# Substitutions in a minibinder against a RimJ/RimL family acetyltransferase

The starting design was a 65-residue minibinder with two helices and a C-terminal tail, directed at a RimJ/RimL family protein N-acetyltransferase from Bacteroidota. All structures and outcomes described here were computed, and none was measured experimentally.

Target sequence: MTLTTERLILEQPTAADFQRFYEIYGDPETNAFNPYGGMSYERANTIFPEILSHWDIHDFGLWKIKTKEFPDRTIGFGGLSWKKYILEDRLNLGYRLDTAAWGKGFATELANNAITYGFNTLNKPEIFAIVRPANKPSIHVLEKCRFDHVGYLDDFPGLEKSLIYKLQRKA

Starting binder: MEEGFSKSELKQARAGAEKMMKINAKKFEKAKKKMSPEEFEKYLEQQYERFYESYLYTLKNPFYA

Structure prediction before any mutation:
Amino acid sequence: MTLTTERLILEQPTAADFQRFYEIYGDPETNAFNPYGGMSYERANTIFPEILSHWDIHDFGLWKIKTKEFPDRTIGFGGLSWKKYILEDRLNLGYRLDTAAWGKGFATELANNAITYGFNTLNKPEIFAIVRPANKPSIHVLEKCRFDHVGYLDDFPGLEKSLIYKLQRKA
Amino acid sequence: MEEGFSKSELKQARAGAEKMMKINAKKFEKAKKKMSPEEFEKYLEQQYERFYESYLYTLKNPFYA
Repeated sequence: MTLTTERLILEQPTAADFQRFYEIYGDPETNAFNPYGGMSYERANTIFPEILSHWDIHDFGLWKIKTKEFPDRTIGFGGLSWKKYILEDRLNLGYRLDTAAWGKGFATELANNAITYGFNTLNKPEIFAIVRPANKPSIHVLEKCRFDHVGYLDDFPGLEKSLIYKLQRKA
Repeated sequence: MEEGFSKSELKQARAGAEKMMKINAKKFEKAKKKMSPEEFEKYLEQQYERFYESYLYTLKNPFYA
């Protein structure tokens, strides 16, 4: 499946995308707001097959993200997936972009596309996101997309709690 | 909670919990003064367990905004 935005190409990942996934999620700079740093190679080998399996099971999931300007290079991963929020699974918006892609409005462009897709194509009533409080740029993305802060997740005990944001589809 | 993790990943979770125990050491020294030695040992075990389980959660659920 392939979707496009003004500047982005969003595609279903394949097994060939594993190395680029690990490069992005394993990089401490790309993951500067994760208190535990970048993902290990071993953990990436578990998570990436789950990204592919999510697509097989649900017929949607995280996209690999490319630009129309450089369509041969994946700049990140992001979109909607089921994610456990303590007791319940929620339709979760998440994204991670290579640091070279930061500051260009790509996360907002991805997020707006994901919202439209989740509400109009998947016909889901609400979308959630979790963001670290120190990640001010990402908080700004969620606020620009009209998400509301609705709670906290104590996912890093002893540190400041993550923020839970929600966007409700209008009736 | 340990289901679906390798021995190496569980070692990482233990190391992560130990890091968080060190980060919070000043908080724990303050708590120590208000407890018996037995209560304090149990308090530390509970804090370690919280850190360990949360580490495993973040490994399994990495897709933040």

The binder's tail lay along the target's strands. Binder Phe63 sat among target Tyr25, Ile47, Ile51 and Leu62, while binder Tyr64 and Ala65 formed backbone hydrogen bonds with target Tyr95 and Ile130, respectively. The second helix rested against the target stretch from Leu153 to Pro157, and the binder's N-terminal region met target Glu42 and Arg43. Each mutant was made from, and compared with, the current lead, initially this design.

## 1. Leu59Phe and Tyr64His

This pair of binder substitutions was predicted to be severely damaging, leaving no reliable binding pose. Leu59 had rested against target Arg43. Tyr64 had contacted target Ile130 and Phe156 and hydrogen-bonded to Asp155. A shorter histidine may not span these partners, although the bulkier Phe59 could also have been responsible.

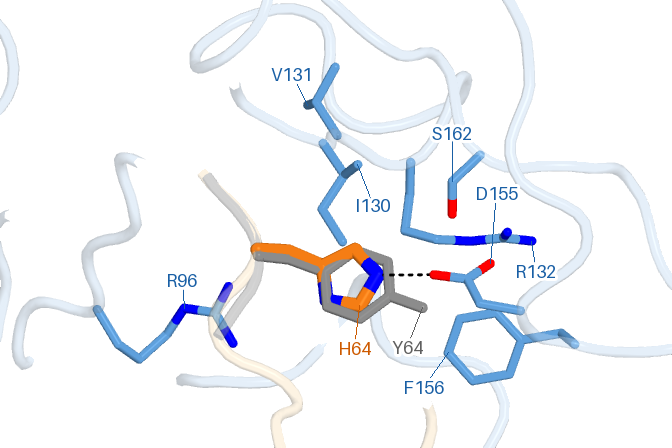
Tyr64His near target Ile130, Asp155 and Phe156, with the old side chain gray, the new one orange and target residues blue. Throughout, dashed lines are the polar contacts of just the one model drawn; the text follows the consensus of the predictions, so the two can differ.

## 2. Glu9Gly and Leu59Met

The mutant carrying Glu9Gly and Leu59Met ranked lower. Met59 kept the contact with target Arg43, but Gly9 gave up the salt bridge to that arginine and only grazed target Glu42. Losing the bridge, or placing flexible glycine in a helix, may have outweighed relief from the like charge of Glu42.

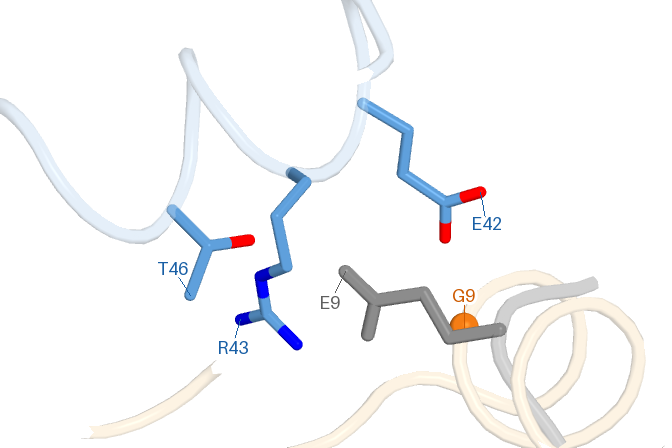
Glu9Gly beside target Glu42, Arg43 and Thr46.

## 3. Arg50Ile and Tyr55Phe

With Arg50Ile and Tyr55Phe, the design ranked far lower and could not be placed with confidence. Isoleucine cannot reproduce the salt bridge from Arg50 to target Asp154, a plausible cause. Tyr55, which had leaned on target Tyr36, lost only its hydroxyl, but its share was not isolated.

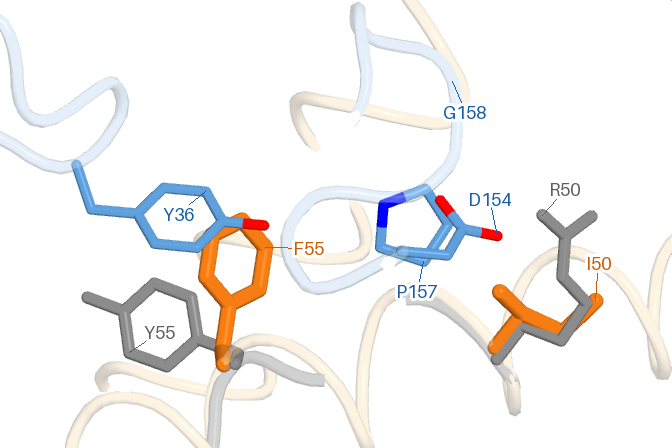
Arg50Ile and Tyr55Phe laid onto the earlier design's pose, near target Tyr36, Asp154 and Pro157.

## 4. Phe51Trp and Ala65Thr

The prediction for Phe51Trp with Ala65Thr was strongly damaging, and the pose became uncertain. Phe51 had lain against target Pro157. Ala65 had nestled by target Tyr95 and Leu142, its backbone bonded to Ile130 and Ser138. Both substitutions added bulk, and either could have crowded its site.

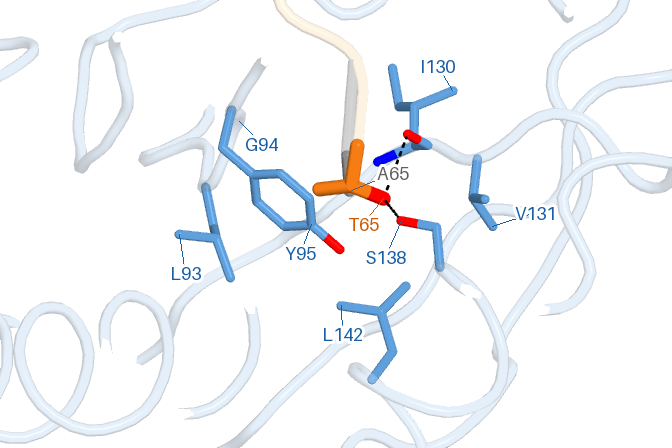
Ala65Thr among target Tyr95, Ile130, Ser138 and Leu142.

## 5. Pro62Phe and Ala65Arg

Combining Pro62Phe with Ala65Arg ranked much lower, with no dependable model of the complex. Pro62 had touched target Met39 and Ile47, and its ring probably restrained the tail. Phenylalanine removed that restraint, while arginine brought a long, charged chain to a position that had held only a methyl group.

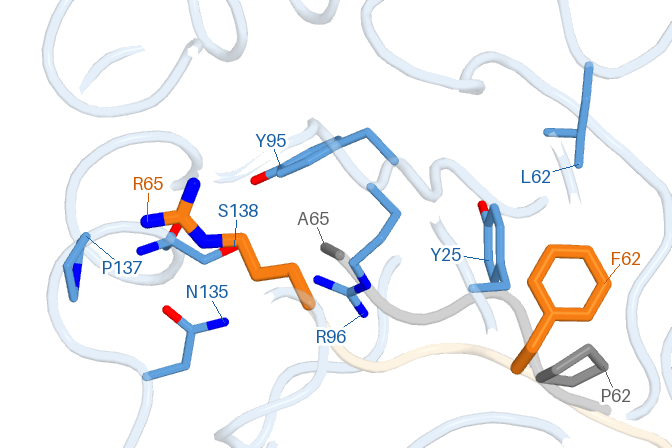
Ala65Arg and Pro62Phe laid onto the earlier design's pose, near target Tyr25, Leu62, Tyr95 and Ser138.

## 6. Gly16Asn and Glu53Asp

Gly16Asn together with Glu53Asp was predicted to be advantageous, and this mutant became the current lead. Asn16 reached target Tyr36, where glycine had made no stable contact, although binder Met20 lost touch with target Gly158. Position 53 stayed clear of the target. The new contact or a steadier first helix may have helped, but neither substitution was tested alone.

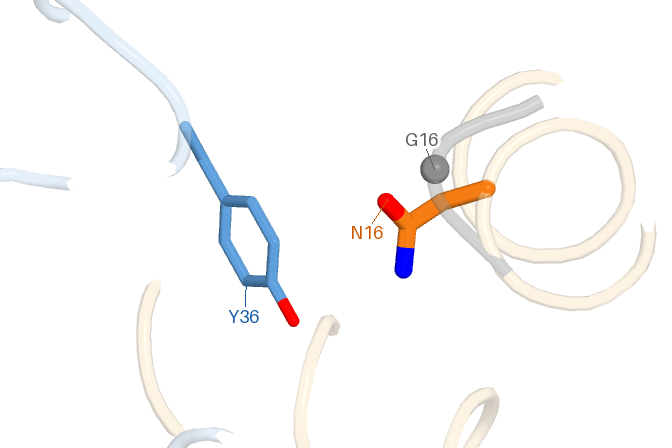
Gly16Asn next to target Tyr36.

## 7. Asn61Gln

Asn61Gln alone ranked far lower. The backbone of Asn61 had hydrogen-bonded to target Lys83, which Gln61 merely brushed. Binder Phe63 also lost target Phe21 and Tyr25, and binder Tyr57 lost target Leu153. A single extra methylene thus appeared to disturb the turn into the tail and shift the aromatic residues on either side.

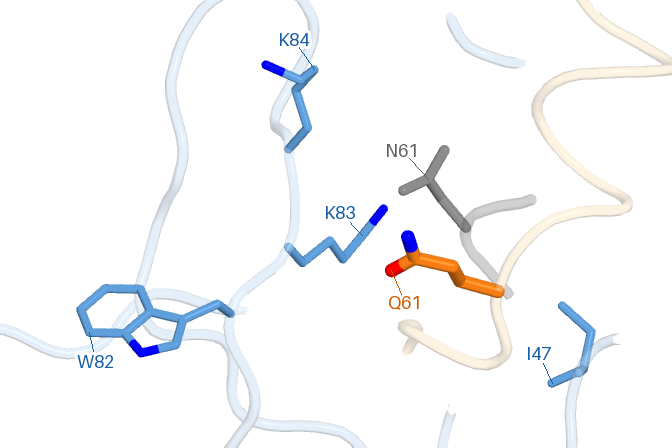
Asn61Gln near target Ile47, Trp82, Lys83 and Lys84.

## 8. Pro62Ser and Ala65Met

Pro62Ser with Ala65Met was predicted to be highly damaging, and no trustworthy pose emerged. Serine offers little nonpolar surface to target Met39 and Ile47 and lacks proline's rigidity. Methionine is nonpolar, like the alanine it replaced, but may be too long for the space by target Tyr95 and Leu142.

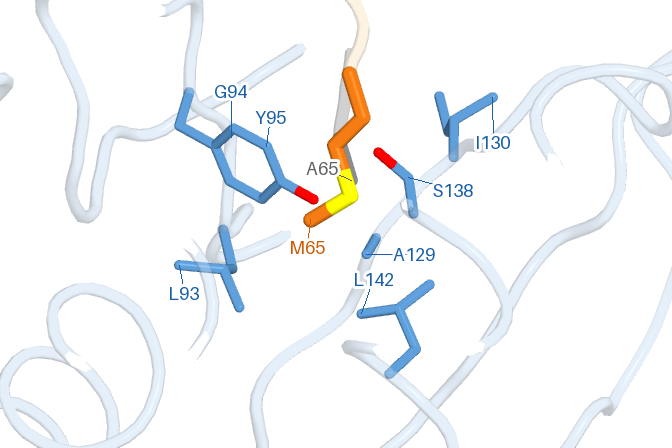
Ala65Met among target Tyr95, Ile130, Ser138 and Leu142.

## 9. Thr58Leu

The Thr58Leu mutant ranked lower. Like threonine, leucine contacted target Tyr36, Asp155 and Phe156. Nearby, binder Tyr57 lost target Asp155, while binder Tyr64 gained target Arg132. The longer side chain may have nudged its neighbors out of place, although the contacts gave no clear explanation.

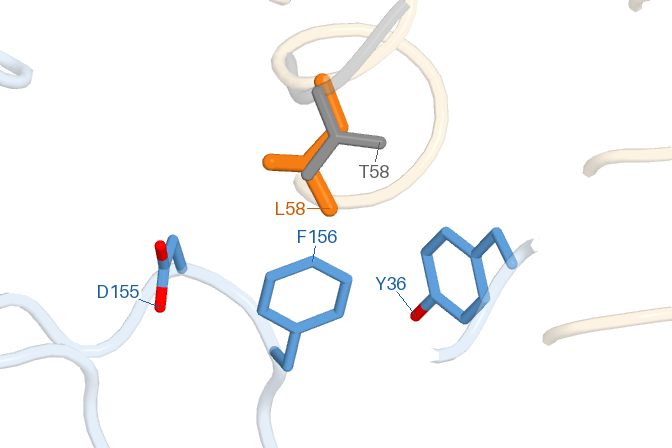
Thr58Leu against target Tyr36, Asp155 and Phe156.

## 10. Lys60Leu and Ala65Arg

A steep fall in rank followed Lys60Leu with Ala65Arg, and the binder's placement was unresolved. Lys60 had only skimmed target Arg43 and Ile47, whereas Ala65 had been closely engaged. Arginine at position 65 had now fared badly with different partners, making it the likelier cause.

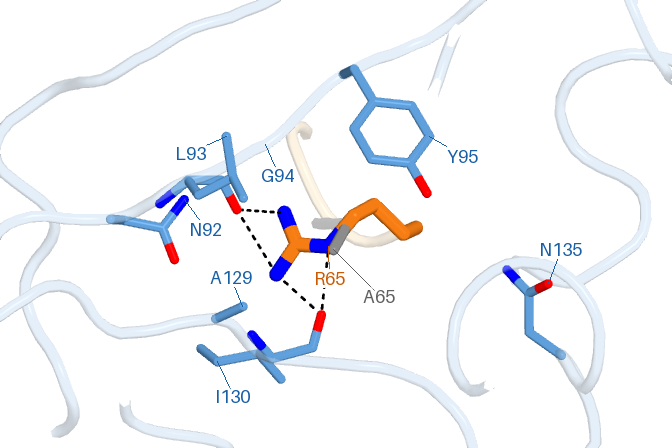
Ala65Arg near target Asn92, Tyr95, Ile130 and Asn135.

## 11. Asn24Lys and Leu59Gln

The pairing of Asn24Lys and Leu59Gln was predicted to be very damaging and yielded no convincing pose. Asn24 had made only glancing contact with target Gly158. Leu59 had lain against target Arg43, and polar glutamine may suit the aliphatic part of that side chain less well. The two effects could not be separated.

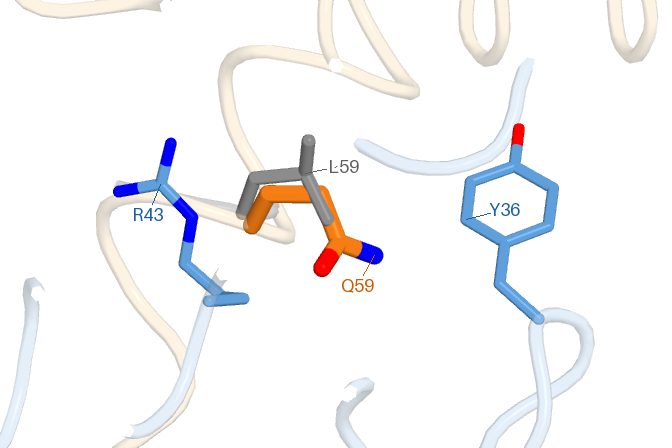
Leu59Gln near target Tyr36 and Arg43.

## 12. Ser54Gly and Tyr57Phe

Ser54Gly with Tyr57Phe was predicted to be tolerated, ranking about level with the current lead, which was kept. Phe57 retained target Leu153 and Asp155 but lost the hydrogen bond to the backbone of target Lys84. Gly54 traded serine's contact with target Pro157 for faint ones with Tyr36, Asp155 and Pro157. Opposing effects may have canceled.

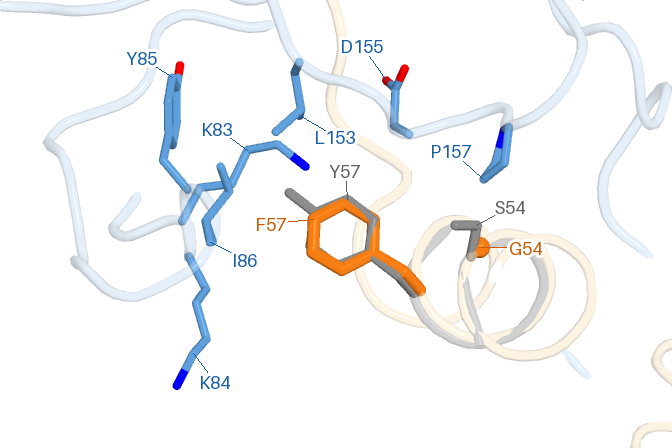
Tyr57Phe and Ser54Gly near target Lys84, Leu153, Asp155 and Pro157.

## 13. Tyr57Trp

Tyr57Trp left the ranking essentially unchanged and was not carried forward. Tryptophan also lacked the bond to target Lys84, but it kept Leu153 and Asp155 and reached Lys83. The site appeared to accept different aromatic rings, with added surface perhaps offsetting the missing hydroxyl.

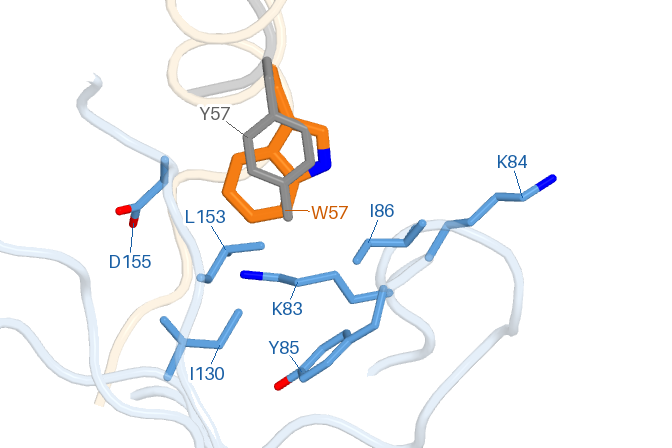
Tyr57Trp near target Lys83, Lys84, Leu153 and Asp155.

## 14. Ile23Val and Pro62Val

The design with Ile23Val and Pro62Val ranked much lower. Position 23 had no lasting target contact before or after. Val62 kept target Ile47 but exchanged Met39 for Phe21 and Tyr25, while binder Tyr57 and Asn61 lost their hydrogen bonds to target Lys84 and Lys83. This pattern suggested that the tail had shifted without its proline.

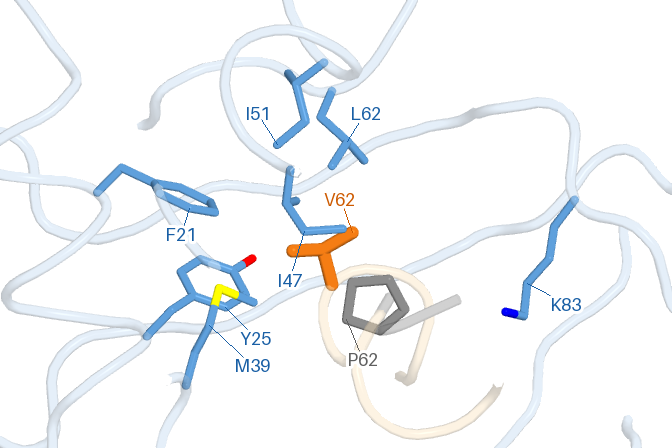
Pro62Val among target Phe21, Tyr25, Met39 and Ile47.

## 15. Lys30Glu and Thr58Val

Lys30Glu with Thr58Val ranked higher and became the current lead. Position 30 remained off the interface. Val58 kept target Tyr36, Asp155 and Phe156, while binder Asn61 settled against target Lys83 and binder Asn16 drew away from Tyr36. Unlike leucine, valine preserves threonine's branched shape, and a methyl in place of the hydroxyl may suit the aromatic neighbors. A contribution from Glu30 could not be excluded.

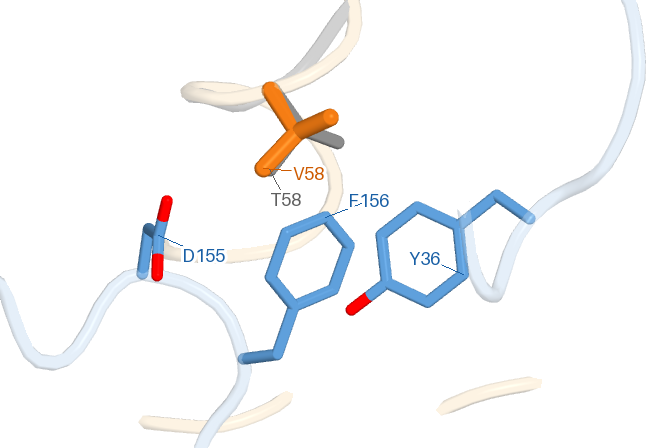
Thr58Val against target Tyr36, Asp155 and Phe156.

## 16. Ser54Gly

On its own, Ser54Gly was predicted to be advantageous, and it joined the current lead. Glycine again only brushed target Tyr36, Asp155 and Pro157. Binder Met20 gained target Leu159 and binder Tyr57 gained target Ile86, although Asn61 eased away from target Lys83. Removing the side chain may have let the helix seat better. The neutral result in mutant 12 could reflect its Phe57 or its different background.

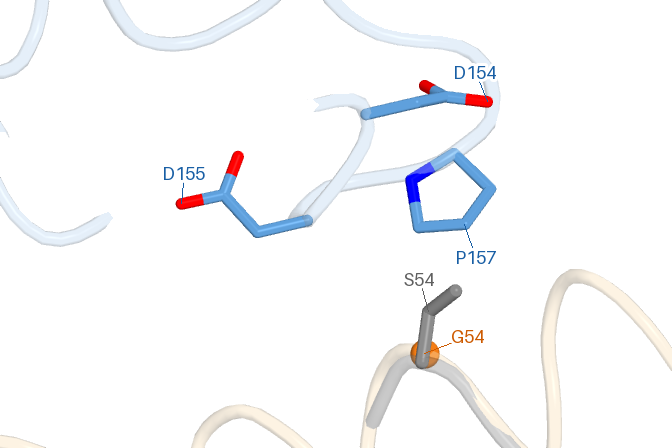
Ser54Gly beside target Asp154, Asp155 and Pro157.

## 17. Val58Asn and Pro62Val

Val58Asn with Pro62Val was predicted to be severely damaging. Asn58 kept target Tyr36 and Phe156 and hydrogen-bonded to the backbone of Asp155, and Val62 retained target Met39 and Ile47. However, binder Tyr57 lost its packing with target Lys84 and Ile86, and binder Gly4 lost its backbone bond to target Arg43. The new hydrogen bond evidently did not compensate for a polar residue at 58, the missing proline, or both.

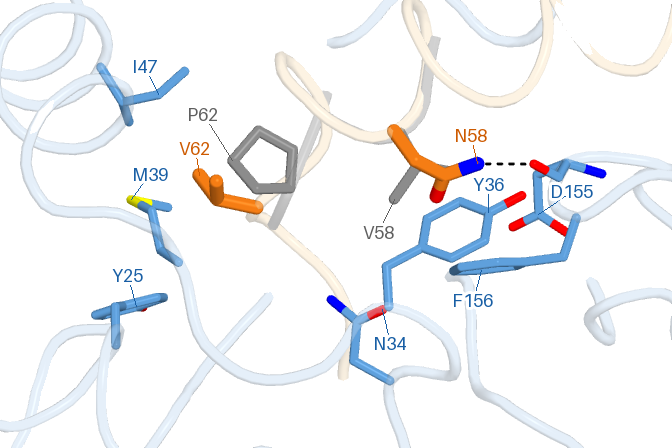
Val58Asn and Pro62Val near target Tyr36, Met39, Ile47, Asp155 and Phe156.

## 18. Gly4Trp and Asn16Trp

Introducing Gly4Trp and Asn16Trp gave a mutant that ranked lower. Trp4 lost the backbone bond to target Arg43 and made only weak contact with Arg43, Thr46 and Glu50. Trp16 engaged target Tyr36 more fully than asparagine had, but binder Tyr57 slipped from target Lys84 and Ile86. The added bulk may have displaced the binder.

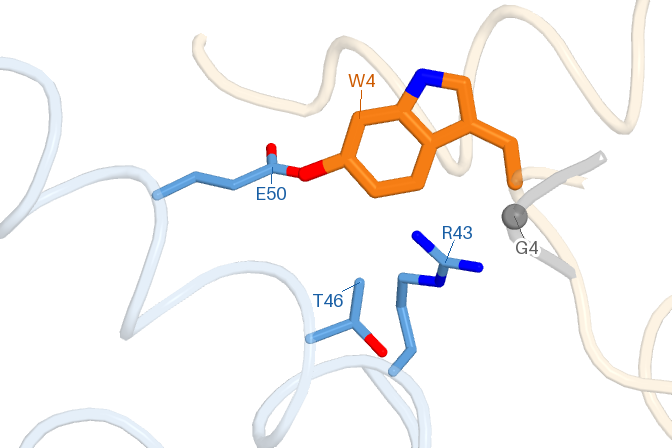
Gly4Trp near target Arg43, Thr46 and Glu50.

## 19. Asn24Gln

Asn24Gln was predicted to be tolerated, with no clear change in rank, and was not adopted. The longer amide hydrogen-bonded to the backbone of target Gly158, which asparagine had scarcely reached. Binder Met20 meanwhile lost target Leu159, possibly offsetting the gain.

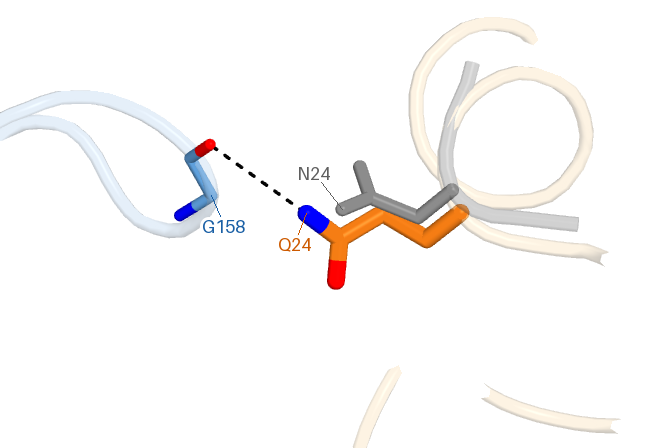
Asn24Gln beside target Gly158.

## The resulting design

Mutant 16 was the best design overall, carrying Gly16Asn, Lys30Glu, Glu53Asp, Ser54Gly and Thr58Val. It ranked far higher than the start, and its interface was predicted with confidence.

Final binder: MEEGFSKSELKQARANAEKMMKINAKKFEEAKKKMSPEEFEKYLEQQYERFYDGYLYVLKNPFYA

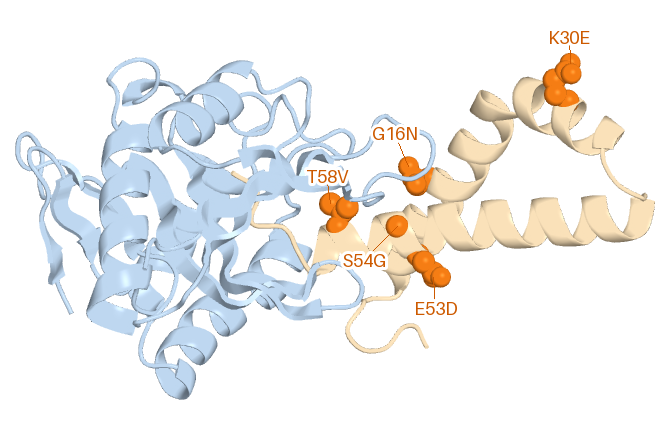
The final complex, with the target pale blue, the binder pale orange and side chains that differ from the start as orange spheres.

## What the predictions favor at this target

The predictions favored an intact binder tail: Asn61 at the turn by target Lys83, rigid Pro62 against Met39 and Ile47, Phe63 in the target's hydrophobic pocket, Tyr64 reaching Asp155, and small Ala65 beside Tyr95 and Leu142. Every mutant altering this segment ranked far lower, although only Asn61Gln was isolated and Phe63 was never varied.

On the second helix, the preferred features were glycine at 54, an aromatic ring at 57, and compact, nonpolar valine at 58 against target Tyr36 and Phe156. Evidence from paired substitutions also supported keeping binder Phe51, Tyr55 and Leu59, the Gly4 backbone bond, and the salt bridges from binder Glu9 to target Arg43 and binder Arg50 to target Asp154.

The changes to avoid were removing Pro62, lengthening the side chains at 58 or 61, and enlarging Ala65. An added contact or hydrogen bond did not by itself improve predicted binding, and the successful mutants made modest changes that left the tail's hydrogen bonds in place.